Interviewer: The target is a response regulatory domain-containing protein from Lachnospiraceae.

Target sequence: MNSDLSDSIAEKTVSCLLIDDRQDKNWLVEVLKLFLYEEKEIELGCLNNEIDAINLAFDLGFRLIEIKPSLTRLKGTTKMLDLRKIMSSKEDSLFPFFFINIDDGIIADQYCGELLIYKKEKFDLITDILKRNNVKFHY

Starting minibinder: KKTRKQHIKARQEQLEAVVKAAHEQAGRDYPGVNPDNLELAAPRQMTELTNGNFLAALTARDKKTGREYEARTKFPPYDDDA

This is the structural model for those sequences.
């Protein structure tokens, strides 16, 4: 149990979905589009050894924030996130980056299909998209 | 240090550990509850605290009785470099 005063103040709540099997990536395009209609900050994370992903982020206009031992972090806006360019063909990867974080909206994280949803009102829309596309998921 | 698959596995294990810890807390808090019989009944709710940690709030269902319990646990943010 954490005893310091900072633990008593909550800023944001997120709901998790885990995607079990992903044979088709159209659902991810539909999900991300739910968040791209407003201008928001986006953070991309790329594994340092995945140079093509880092170069793609720069080509899209993202700017470097930080290079960590394993991860390069880049920042941009929703207008820079060209969905046609970011969809990956790799079977185990939904996109070339390690995570996409749309501020105050959603994080698509870890290539495992983990979705962290900050906009609670969009949760049912997202699960409906997954069901329509026959995507298995769990809590 | 880690490959892509190792990062993915480590983060999945951290998430599973959060659920396991919350179920064990429910076993301590409620008489007669065996945490091994608990499963998630609703999406996990995670609240970011101002110190950077998260509070996980879960609804756990006992598979044998059908009863539901509220469970909570705190955990640090995932560390991609760990």
């Amino acid at each position: 149990m954490n005893s310091d005063l900072s633990d008593s103040i909550a800023e944001k709540t997120v709901s998790c979905l885990l995607i079990d099997d992903r044979q088709d990536k159209n659902w991810l395009v539909e999900v991300l589009k739910l968040f791209l209609y407003e201008e928001k900050e986006i953070e991309l994370g790329c594994l340092n050894n995945e140079i093509d992903a880092i170069n793609l982020a720069f080509d899209l206009g993202f700017r470097l924030i930080e290079i960590k031992p394993s991860l390069t972090r880049l920042k941009g806006t929703t207008k820079m996130l060209d969905l046609r360019k970011i969809m990956s063909s790799k079977e185990d990867s939904l996109f070339p980056f390690f995570f996409i974080n749309i501020d105050d909206g959603i994080i698509a994280d870890q290539y495992c299909g983990e979705l962290l949803i900050y906009k609670k009102e969009k949760f049912d829309l997202i699960t409906d998209i997954l069901k329509r596309n026959n995507v298995k998921f769990h809590y | 240090k880690k490959t892509r698959k190792q990062h993915i596995k480590a983060r999945q294990e951290q998430l599973e550990a959060v659920v396991k810890a919350a179920h064990e807390q429910a076993g301590r808090d409620y008489p007669g509850v065996n945490p091994d019989n608990l499963e998630l009944a609703a999406p996990r709710q995670m609240t970011e605290l101002t110190n950077g940690n998260f509070l996980a709030a879960l609804t756990a269902r006992d598979k044998k009785t059908g009863r539901e319990y509220e469970a909570r646990t705190k955990f640090p943010p995932y560390d991609d470099d760990a």

Designer: Every structure and binding outcome here is predicted from modeling, not measured.

Interviewer: Binder loop residue Asp80 rests against target Leu71. Is the p.Asp80Glu variant worth pursuing for binding?

Designer: Yes, it is predicted to bind far better, and becomes the template. Glutamate keeps that contact and adds a salt bridge to target Lys68, probably because its extra methylene brings the charge within reach.

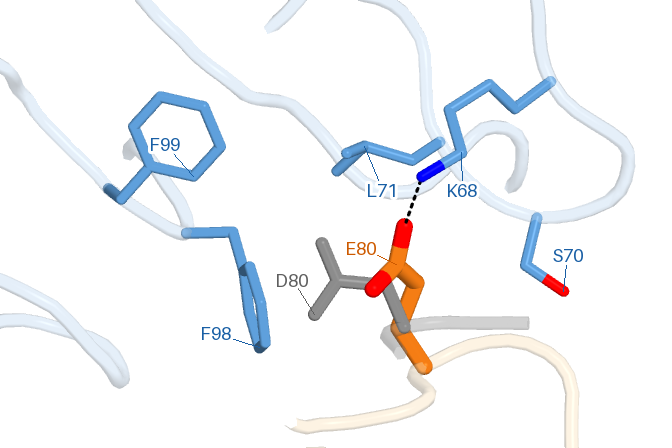
The p.Asp80Glu replacement, with the old side chain gray, the new one orange, and target residues including Lys68 and Leu71 blue. Dashes in these pictures mark polar contacts in a single prediction; only those that persist from model to model count as bonds in the text.

Interviewer: Binder loop residue Thr50 pairs backbones with target Ser8. Does the p.Thr50Tyr variant hold on more tightly?

Designer: Seemingly not; its modeled grip loosens. Tyrosine touches Ser8 but loses the hydrogen bond, suggesting that the bulky ring displaces the loop.

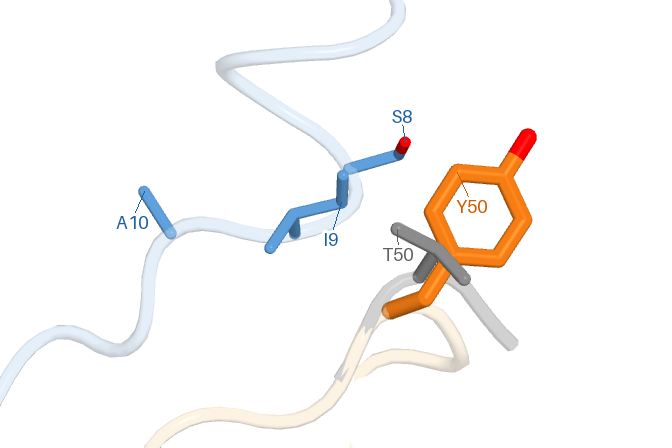
The p.Thr50Tyr replacement beside target Ser8, Ile9 and Ala10.

Interviewer: Binder loop residue Asp81 touches target Pro69 and hydrogen-bonds to Ser70's backbone and side chain. Is binding lower or higher after p.Asp81His?

Designer: Far lower, by prediction. Of those bonds, histidine keeps only the one to the backbone. A compact carboxylate probably suits this serine better.

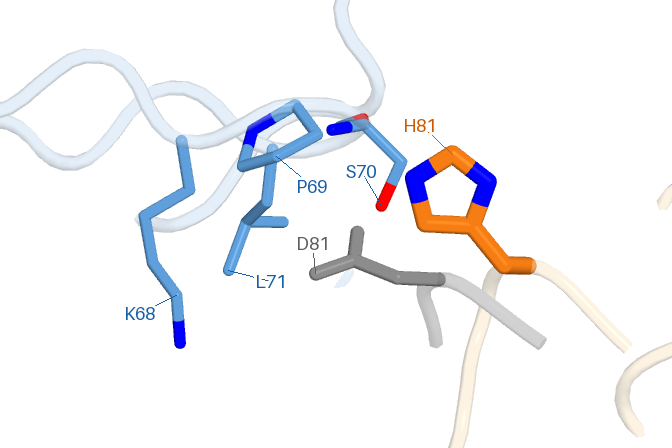
The p.Asp81His replacement beside target Pro69 and Ser70.

Interviewer: Binder loop residue Arg44 hydrogen-bonds to the backbones of target Cys16 and Tyr139. Can you tell me whether p.Arg44Met improves or worsens binding?

Designer: It improves predicted binding and joins the template. The Cys16 bond survives and the Tyr139 bond goes, while binder Met46 gains contact with target Cys16, and binder Ile8 with target Gln110. The benefit may therefore be indirect.

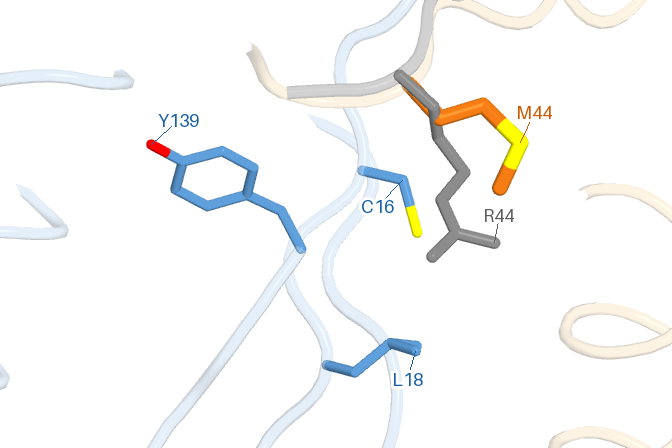
The p.Arg44Met replacement beside target Cys16, Leu18 and Tyr139.

Interviewer: Arg4, in the binder's first helix, forms a salt bridge with target Glu50, bonds to Pro96's backbone and touches Ser93 and Tyr111. Is p.Arg4Leu likely to be harmful?

Designer: Yes, the predicted harm is large. Leucine settles against target Phe98 and Gln110 instead, and that packing apparently cannot replace arginine's charge and hydrogen bonding.

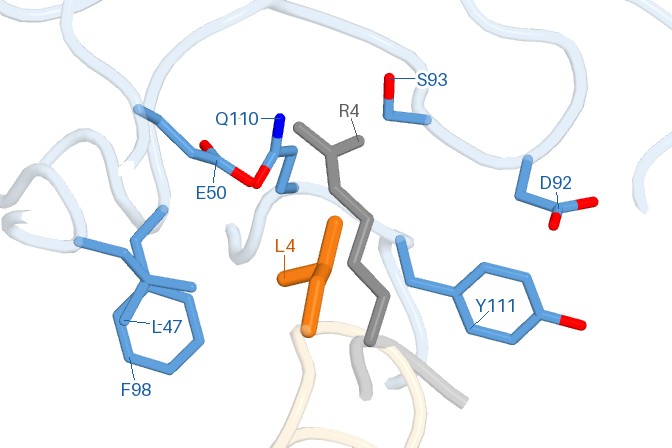
The p.Arg4Leu replacement with target Glu50, Phe98, Gln110 and Tyr111.

Interviewer: On the same helix, Arg11 touches target Gln110 and pairs its charge with Glu114. Is the p.Arg11Met variant worth pursuing?

Designer: No, it is expected to bind far worse. Methionine reaches target Phe98, but a neutral side chain cannot keep the salt bridge, which likely explains the drop.

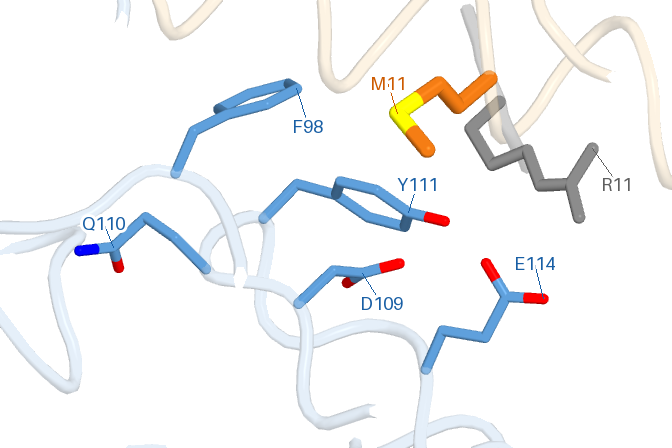
The p.Arg11Met replacement with target Phe98, Gln110 and Glu114.

Interviewer: Binder loop residue Tyr78 lies against target Phe98 and Gln110. Does the p.Tyr78Met variant hold on more tightly?

Designer: Seemingly not; its computed grip loosens sharply. Methionine finds no lasting partner, so this surface probably favors a broad aromatic ring over a flexible chain.

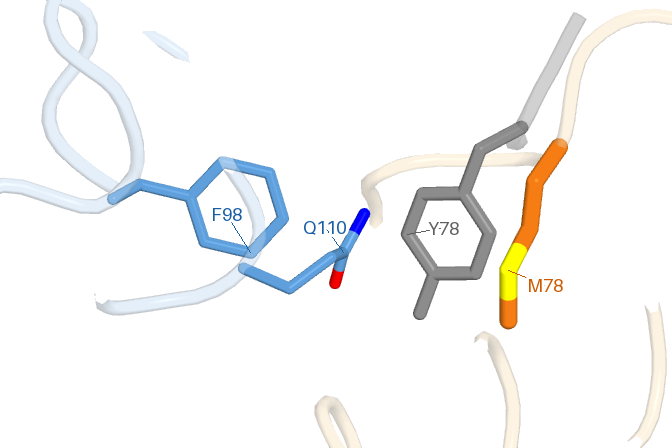
The p.Tyr78Met replacement with target Phe98 and Gln110.

Interviewer: Glu48, in the binder's second strand, only grazes target Ser8 and Glu11. Is binding lower or higher after p.Glu48Lys?

Designer: Neither; the prediction is essentially the same, so the template keeps glutamate. Lysine touches target Glu11 and pairs backbones with it and Ala10. The contacts don't explain why this brings no gain.

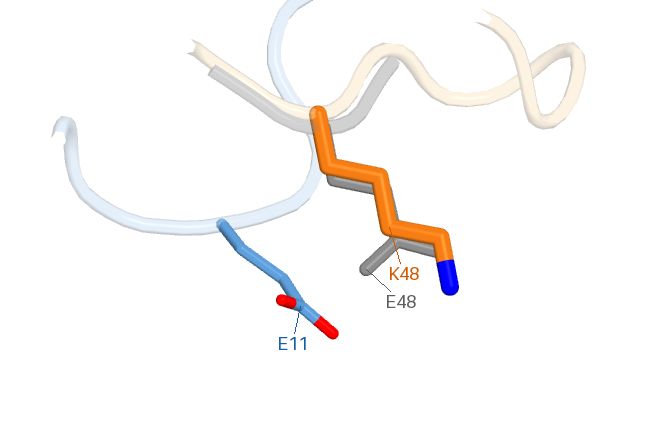
The p.Glu48Lys replacement beside target Glu11.

Interviewer: In the current template, binder Thr50 hydrogen-bonds to target Asp4. Does p.Thr50Ser improve or worsen binding?

Designer: Neither; it looks neutral in the model, and threonine stays. Serine makes no persistent contact, so that bond seems dispensable. Given the tyrosine result, small size may matter more.

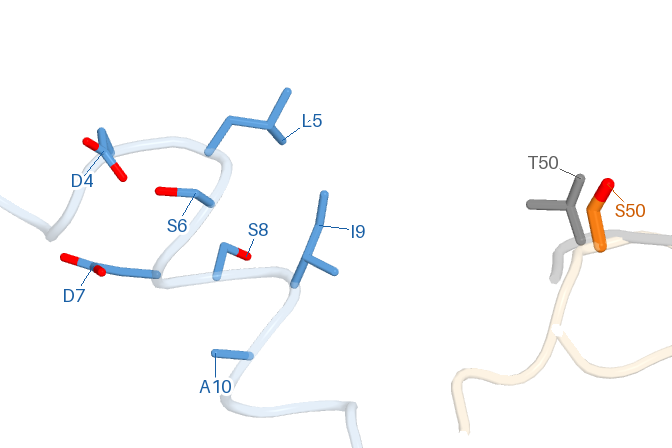
The p.Thr50Ser replacement with target residues Asp4 through Ala10.

Interviewer: Leu15, in the binder's first helix, sits against target Leu18. Is p.Leu15Gly likely to be harmful?

Designer: Yes, it is predicted to be very harmful. Glycine has no side chain to maintain the hydrophobic contact, and its flexibility may also destabilize the helix.

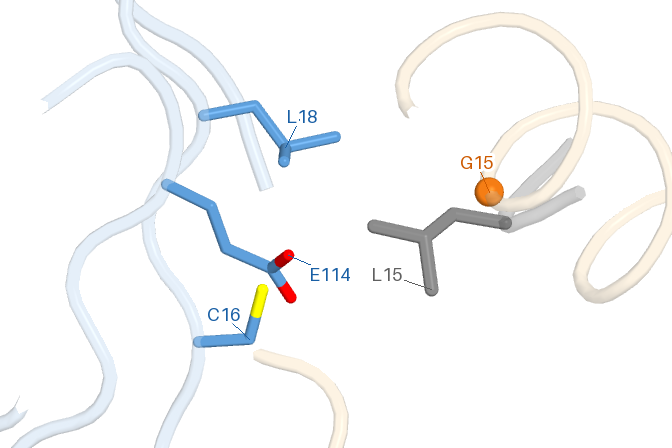
The p.Leu15Gly replacement with target Cys16, Leu18 and Glu114.

Interviewer: Back at binder Glu48, which skims target Ser8 and Glu11, is the p.Glu48Tyr variant worth pursuing?

Designer: No, its predicted binding is worse. Tyrosine leans on Glu11, and the contacts offer no clear cause. This strand position may accommodate flexible chains more easily than a ring.

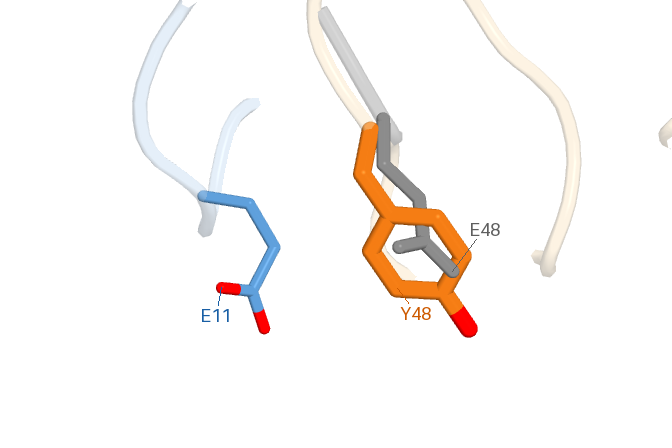
The p.Glu48Tyr replacement beside target Glu11.

Interviewer: Lys74, in the binder's fourth strand, has no stable target partner in this template. Does the p.Lys74Arg variant hold on more tightly?

Designer: Seemingly not; its modeled grip stays similar, and lysine remains. Arginine forms a salt bridge with target Asp7, but that pairing appears to add little.

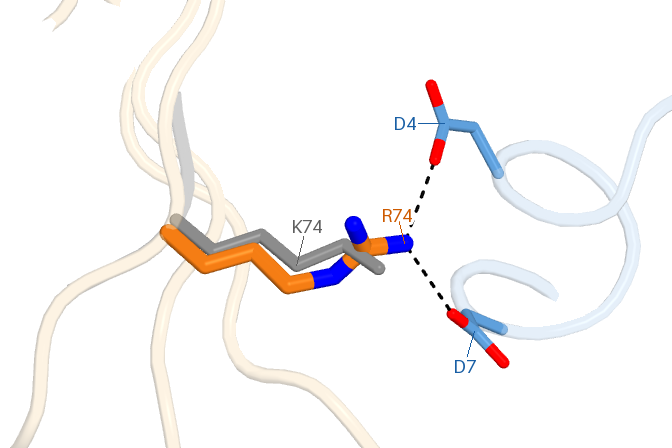
The p.Lys74Arg replacement with target Asp4 and Asp7.

Interviewer: Leu40, in the binder's first strand, just brushes target Tyr139. Is binding lower or higher after p.Leu40Gln?

Designer: Higher, by prediction, and the replacement enters the template. Glutamine makes fuller contact with Tyr139. Its polar amide may suit this end of the target chain better, although no hydrogen bond appears.

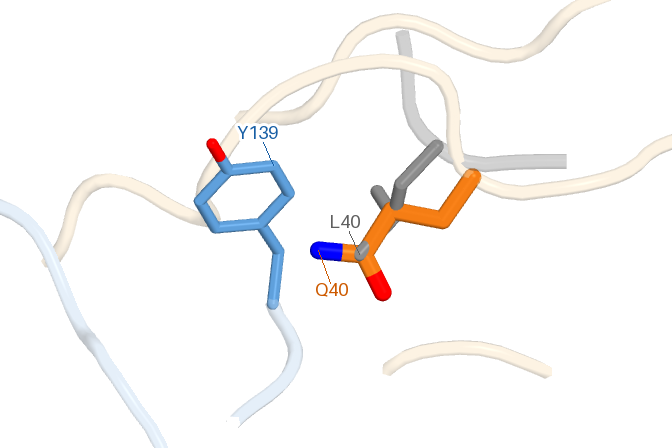
The p.Leu40Gln replacement beside target Tyr139.

Interviewer: In this new template, binder Lys74 does form a salt bridge with target Asp7. Does p.Lys74Asn improve or worsen binding?

Designer: Neither; it is predicted to be neutral and isn't carried forward. Asparagine loses the contact, again suggesting that this bridge contributes little, perhaps because water competes for both charges.

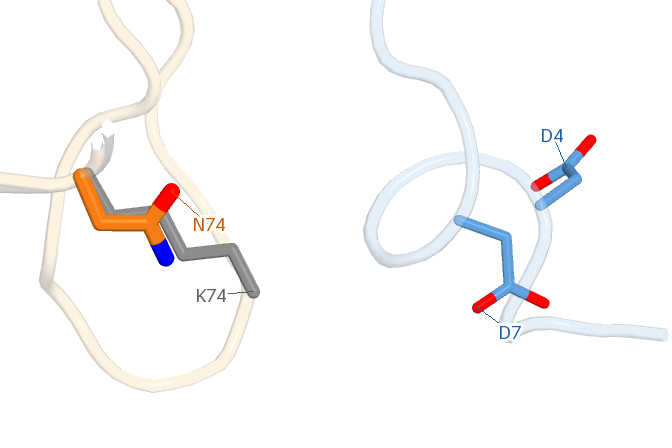
The p.Lys74Asn replacement with target Asp4 and Asp7.

Interviewer: Binder Arg11 now lies along target Gln110 and Glu114, with its salt bridge intact. Is p.Arg11His likely to be harmful?

Designer: Yes, computed binding falls steeply. Histidine touches both residues and even hydrogen-bonds to Glu114, but it is shorter and mostly uncharged. As with methionine, the missing salt bridge is the likely cause.

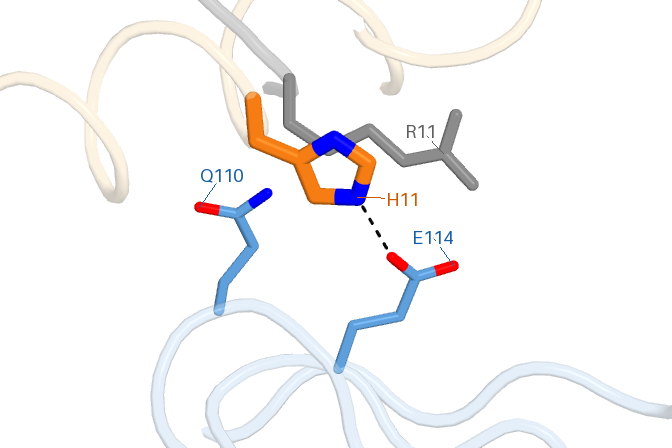
The p.Arg11His replacement beside target Gln110 and Glu114.

Interviewer: Lys1, in the binder's opening loop, touches target Asn49. Is the p.Lys1Asp variant worth pursuing?

Designer: Not for binding; the prediction is about unchanged, so lysine stays. Aspartate leaves Asn49 and makes only glancing contact with target Ser70, suggesting that this terminus bears little load.

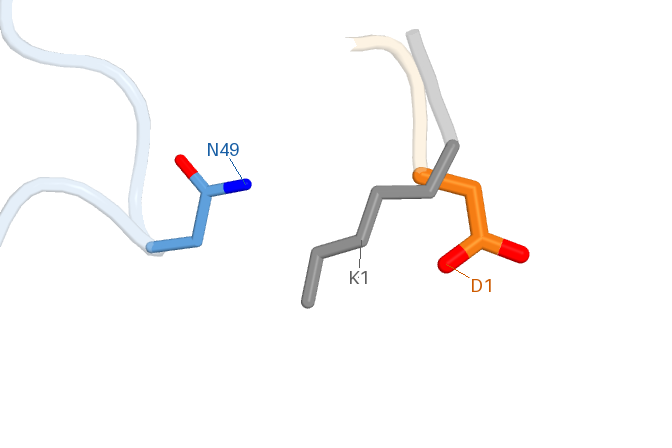
The p.Lys1Asp replacement with target Asn49.

Interviewer: Which variant ranks best overall?

Designer: The one carrying p.Leu40Gln + p.Arg44Met + p.Asp80Glu. It is predicted to bind far better than the start, with a confidently modeled interface.

Its sequence: KKTRKQHIKARQEQLEAVVKAAHEQAGRDYPGVNPDNLEQAAPMQMTELTNGNFLAALTARDKKTGREYEARTKFPPYDEDA

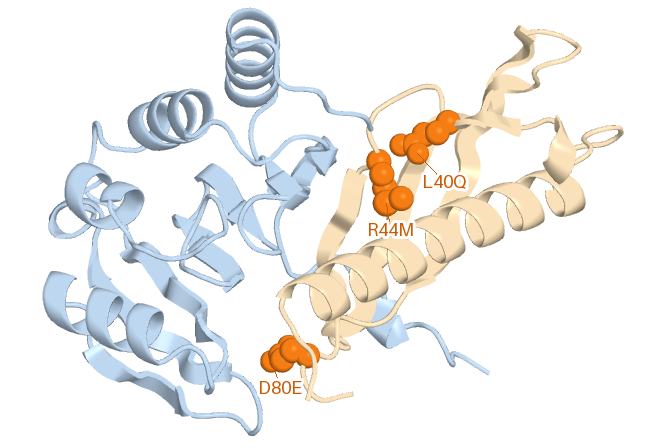
The final complex, with the target pale blue, the binder pale orange and the side chains of p.Leu40Gln + p.Arg44Met + p.Asp80Glu as orange spheres.

Interviewer: What does this target want from a binder?

Designer: On the binder's first helix, the predictions favor long, positive side chains, Arg4 and Arg11, facing target Glu50 and Glu114, with hydrophobic Leu15 against target Leu18. In the binder's tail, they favor aromatic Tyr78 on target Phe98, the longer acid Glu80 reaching target Lys68, and Asp81 hydrogen-bonding to target Ser70.

Between those regions, the binder pairs backbones with the target's strand at Val14 and Cys16. Here the predictions prefer methionine to arginine at binder position 44, and polar glutamine to leucine at 40. They argue against tyrosine at binder positions 48 and 50, and strongly against removing the charges at 4, 11 and 81, the ring at 78 or the side chain at 15. Binder positions 1 and 74 tolerate the replacements tried, so a modeled contact, even a salt bridge, need not be one that carries the interface.